# Sequence variants of an antibody Fv designed against a Micromonospora protein

The target is a CATRA-Associated Small Protein domain-containing protein from Micromonospora.

Target sequence: MLMNDFGAPGPTEILQYAIDAVNDVGESTLTPEKWEKFVHYMSLMGAALDRGDLAEIQRCRQVIEALQSLHNKTEELPEVQKTRQSEWIREHSERLTERLEQAKAGKTPPAADPRR

Starting Fv, with VH and VL each numbered sequentially: VH: EVQLVESGGGLVQPGGSLRLSCAASGFTISDAFMNWVRQAPGKGLEWVGEIEPGDDDPTTHYAESVKGRFTISRDDSKNSLYLQMNSLKTEDTAVYYCARITYAGGIYDDDDQRKDPWGQGTTVTVSS VL: DIVMTQTPLSLSVTPGQPASISCKSSQSLDSIIGNTPLNWVLQKPGQSPQRLIYEVSNRDSGVPDRFSGSGSGTDFTLKISRVEAEDVGVYYCMQRVDGITFGQGTKLEIK

Nothing here rests on measurement, as every structure and every effect on binding is a computed prediction.

(1) The interaction made by the VH T102R variant is predicted to gain strength over the starting design. Thr102, in CDR-H3, only grazes target Glu36, whereas arginine forms a salt bridge with it. Reaching this carboxylate with a long, positive side chain probably explains the gain, which comes despite a lost contact between VH Phe33 and target Lys37. The variant becomes the running best.

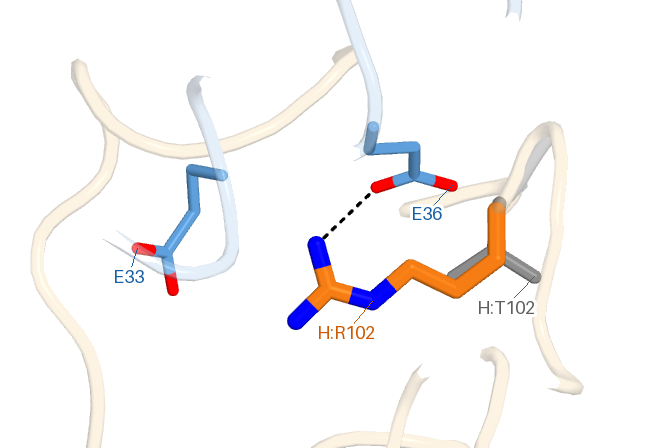
VH T102R beside target Glu33 and Glu36, with the old side chain gray, the new one orange and target residues blue. In every panel, a dashed line is a polar contact in that particular model; the text counts only contacts that most of the models share.

(2) What VH A32S produces is unaltered predicted binding. Neither alanine nor serine at this CDR-H1 position keeps a stable contact with the target, so the added hydroxyl has no evident partner there. Ala32 is retained.

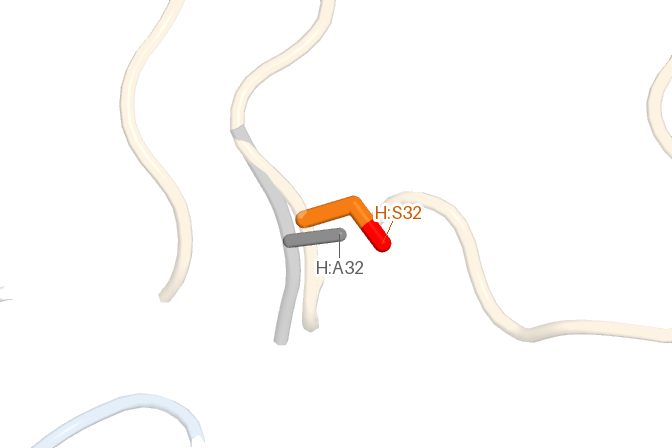
VH A32S, with no target residue near enough to be drawn.

(3) When the binder is modified through VH Y103L, its computed affinity holds about steady. Tyr103 in CDR-H3 lies against target Glu36, Val39, His40 and Ser43, and hydrogen-bonds to the serine. Leucine keeps the backbone hydrogen bond to Glu36 and the packing against Glu36 and His40, while VH Phe33 regains target Lys37. The Val39 and Ser43 contacts thus appear dispensable when a hydrophobic side chain preserves the rest. The mutation is not carried forward.

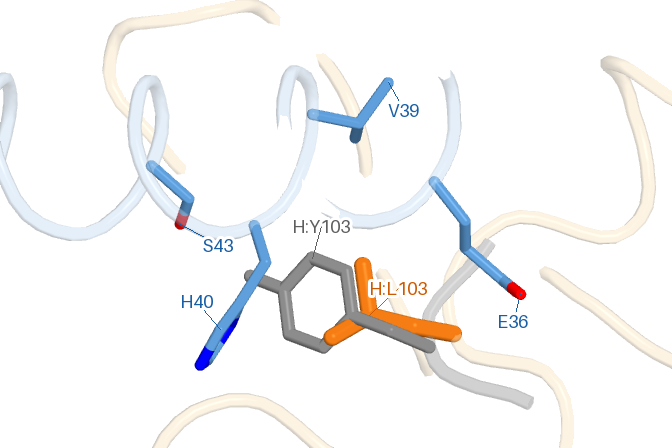
VH Y103L with target Glu36, Val39, His40 and Ser43.

(4) VL S31G leaves modelled binding essentially unchanged. Ser31 in CDR-L1 just brushes target Ser43, and glycine gives up that marginal contact, which apparently contributes little. The running best keeps its serine.

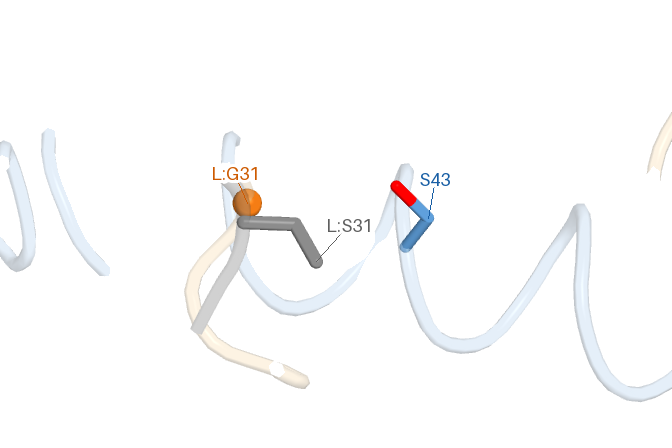
VL S31G next to target Ser43.

(5) Against the running best, VH Y108V likely loses on predicted binding. Tyr108 in CDR-H3 rests on target Pro32 and Glu36 and hydrogen-bonds to the latter. Valine, shorter and without a hydroxyl, reaches only Pro32. Losing hold of Glu36 is the probable cost, and a restored contact between VH Phe33 and target Lys37 does not offset it. Tyr108 stays.

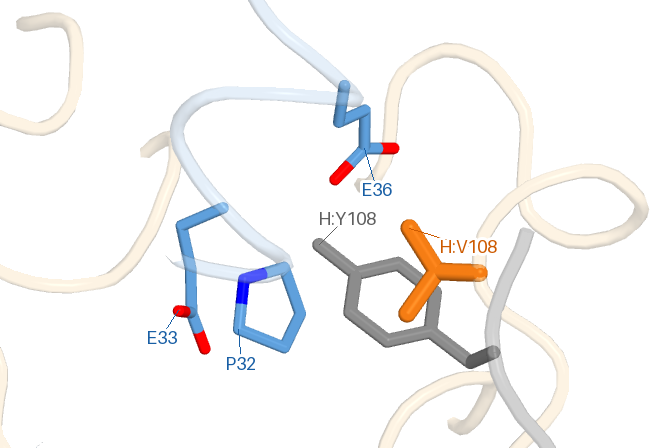
VH Y108V with target Pro32, Glu33 and Glu36.

(6) The interaction made by the VH D31Y variant is expected to keep roughly the strength of the running best. Asp31 in CDR-H1 sits against target Glu33, bringing two negative charges together. Tyrosine maintains the contact without the charge, and VH Phe33 again meets target Lys37. The absence of a gain suggests that the repulsion costs little, and the mutation is set aside.

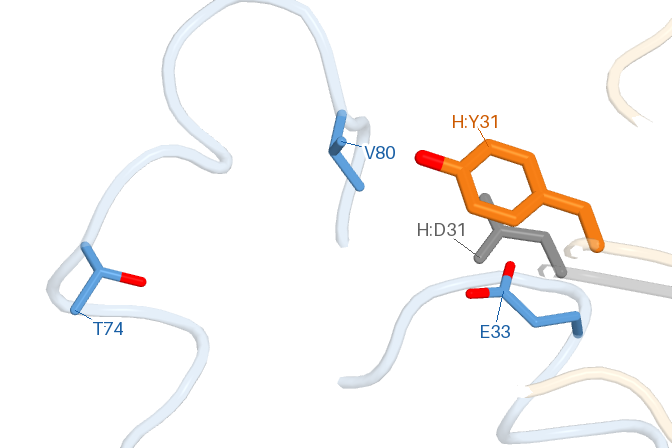
VH D31Y with target Glu33, Thr74 and Val80.

(7) What VH R102S produces is weaker predicted binding. The salt bridge to target Glu36 gives way to a glancing contact, and the Fv shifts on the target. VL Ile33 leaves target Leu96, while VH Phe33 and Pro53 pick up packing with target Lys37, and VH Gln113 with target Pro32. Serine and threonine both fall short of arginine, which supports a need for reach and positive charge here. Arg102 is kept.

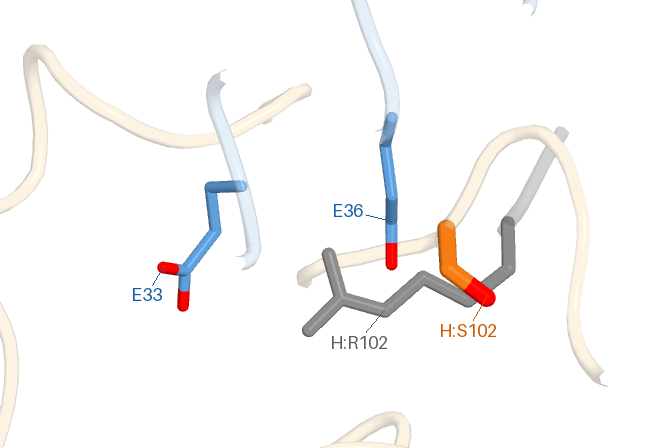
VH R102S with target Glu33 and Glu36.

(8) With the binder modified through VH Y108P, its computed affinity falls. Proline holds none of the tyrosine's contacts with target Pro32 and Glu36. The effects also spread along CDR-H3, where Arg102 loses its salt bridge to target Glu36 and Ala104 parts from target Val39. Proline's constrained backbone may disturb the loop, although the valine result suggests that removing the tyrosine is costly in itself. The running best is unchanged.

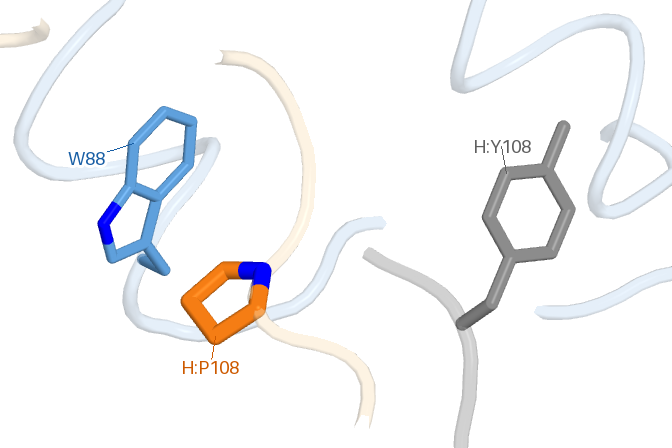
VH Y108P near target Trp88, with the old binder laid onto the new pose.

(9) VH G106R strengthens modelled binding to the target. Gly106 in CDR-H3 makes no lasting contact, whereas arginine lies against target Trp88. An indole ring is a good partner for both the aliphatic stem and the guanidinium group of arginine, which plausibly accounts for the gain. Elsewhere, VH Phe33 gains target Lys37 and VL Asp98 gains target Leu44, while VH Tyr103 and Ala104 lose their packing with target Ser43 and Val39, respectively. G106R joins T102R in the running best.

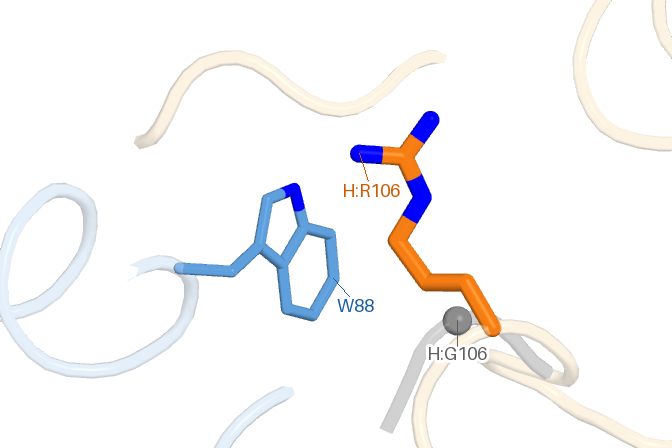
VH G106R beside target Trp88.

(10) Against the running best, VL I32H likely loses on predicted binding, and by a wide margin. Ile32 in CDR-L1 fits against target Gly46, Asp50 and Arg99, but histidine finds no stable contact. The Fv moves, VH Ile107 separates from target Trp35 and Ile89, and VL Ile33 loses a backbone hydrogen bond to target Arg95. A flat, polar ring seems a poor substitute for a branched aliphatic group on the helix surface left open by Gly46. Ile32 is retained.

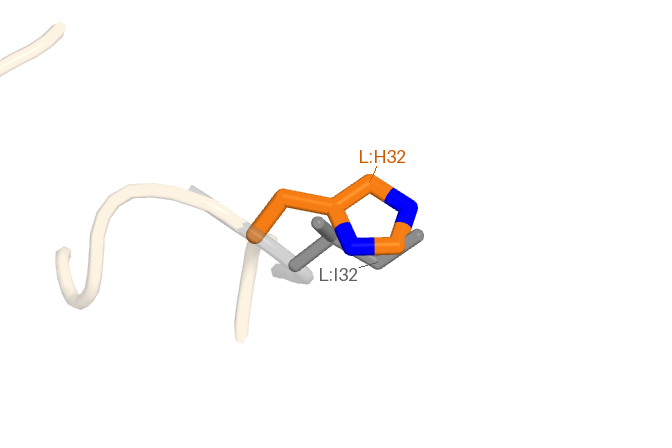
VL I32H with the old binder laid onto the new pose and no target residue near enough to be drawn.

(11) The interaction made by the VH Y103N variant is predicted to lose strength against the running best. Asparagine touches and hydrogen-bonds to target His40, but gives up the tyrosine's contacts with target Glu36, Val39 and Ser43. VL Asp98 also leaves target Leu44. Since the tolerated leucine keeps both packing and the backbone hydrogen bond at Glu36, losing these is the likeliest cause. Tyr103 stays.

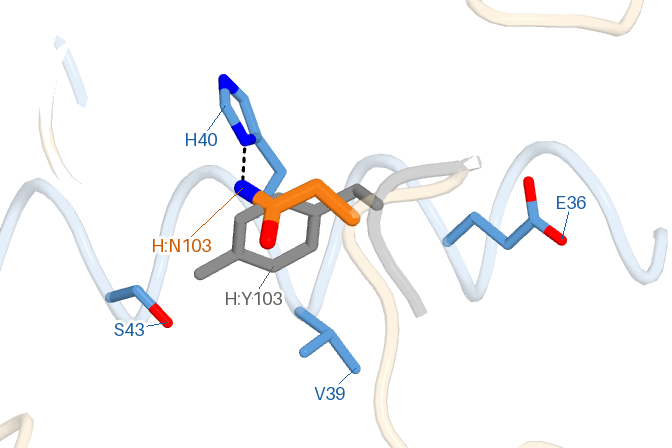
VH Y103N with target Glu36, Val39, His40 and Ser43.

(12) What VH D31K produces is little change in computed binding. Lysine contacts target Glu33, as aspartate does, yet forms no salt bridge despite its complementary charge, and the contact of VL Asp98 with target Leu44 lapses. Negative, neutral and positive residues therefore fare alike here, perhaps because solvent screens the charges. Asp31 remains.

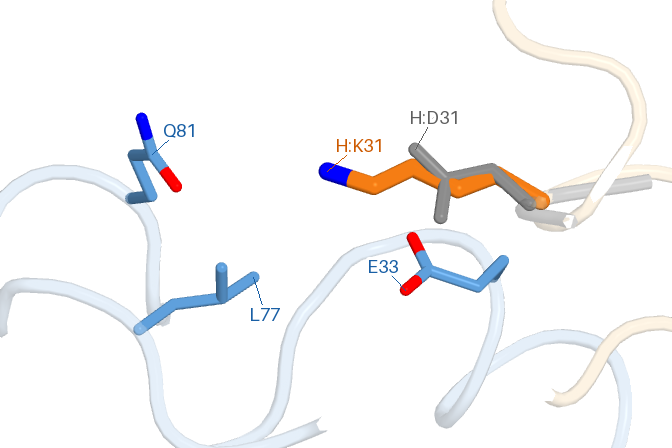
VH D31K with target Glu33, Leu77 and Gln81.

(13) When the binder is modified through VL N35D, its predicted affinity rises. Asn35 in CDR-L1 skims target Val39, Ser43, Trp88 and His92, whereas aspartate settles against His92. The two side chains are nearly the same size, so the carboxylate may simply be a better partner for the imidazole. No salt bridge or hydrogen bond appears, however, and the contacts explain the gain only in part. N35D is carried forward.

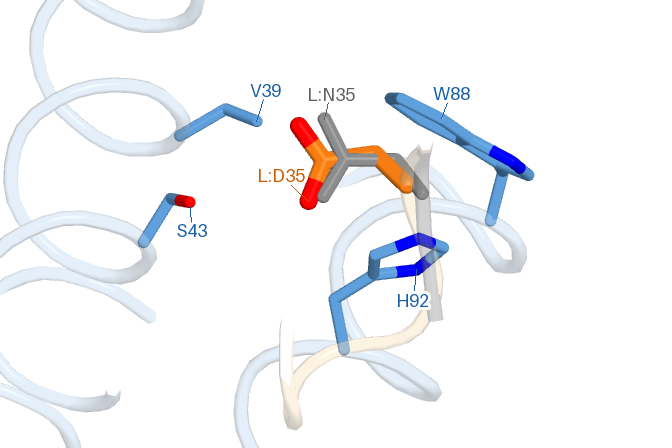
VL N35D with target Val39, Ser43, Trp88 and His92.

(14) VL I32R greatly weakens modelled binding to the target. Isoleucine rests against target Gly46 and Arg99, but with arginine the Fv cannot be placed reliably, so no new contacts can be assigned. Repulsion from Arg99 may contribute, although the similar result with histidine points to a shared loss of compact, nonpolar packing. The mutation is discarded.

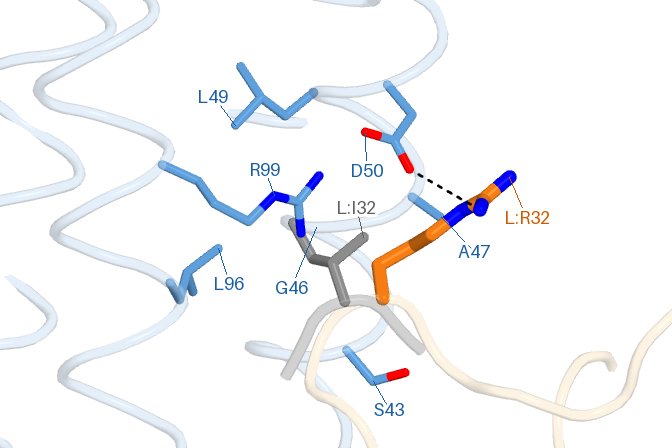
VL I32R with nearby target residues, including Gly46, Asp50, Leu96 and Arg99.

The best design overall combines VH T102R/G106R with VL N35D. Its interface is modelled with confidence, and it is predicted to bind far better than the starting Fv.

Final sequence: VH: EVQLVESGGGLVQPGGSLRLSCAASGFTISDAFMNWVRQAPGKGLEWVGEIEPGDDDPTTHYAESVKGRFTISRDDSKNSLYLQMNSLKTEDTAVYYCARIRYAGRIYDDDDQRKDPWGQGTTVTVSS VL: DIVMTQTPLSLSVTPGQPASISCKSSQSLDSIIGDTPLNWVLQKPGQSPQRLIYEVSNRDSGVPDRFSGSGSGTDFTLKISRVEAEDVGVYYCMQRVDGITFGQGTKLEIK

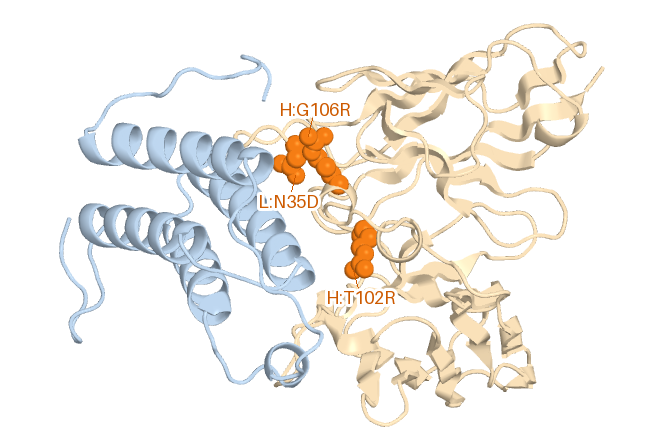
The final complex, with the target pale blue, the binder pale orange and side chains that differ from the start shown as orange spheres.

The predictions favor a binder that surrounds target Glu36 with CDR-H3. This calls for a long, positive side chain at VH 102, a tyrosine that both packs and hydrogen-bonds at VH 108, and a sizeable, largely hydrophobic residue such as tyrosine or leucine at VH 103. They also favor arginine at VH 106 against target Trp88, aspartate at VL 35 against target His92, and isoleucine at VL 32 against target Gly46 and Arg99. VH Phe33, Glu52 and Ile107 and VL Ile33 supply further contacts, though no variant tests them, while VH 31, VH 32 and VL 31 tolerate the substitutions tried. The predictions weigh against short polar residues at VH 102 or 103, valine or proline at VH 108, and above all histidine or arginine at VL 32.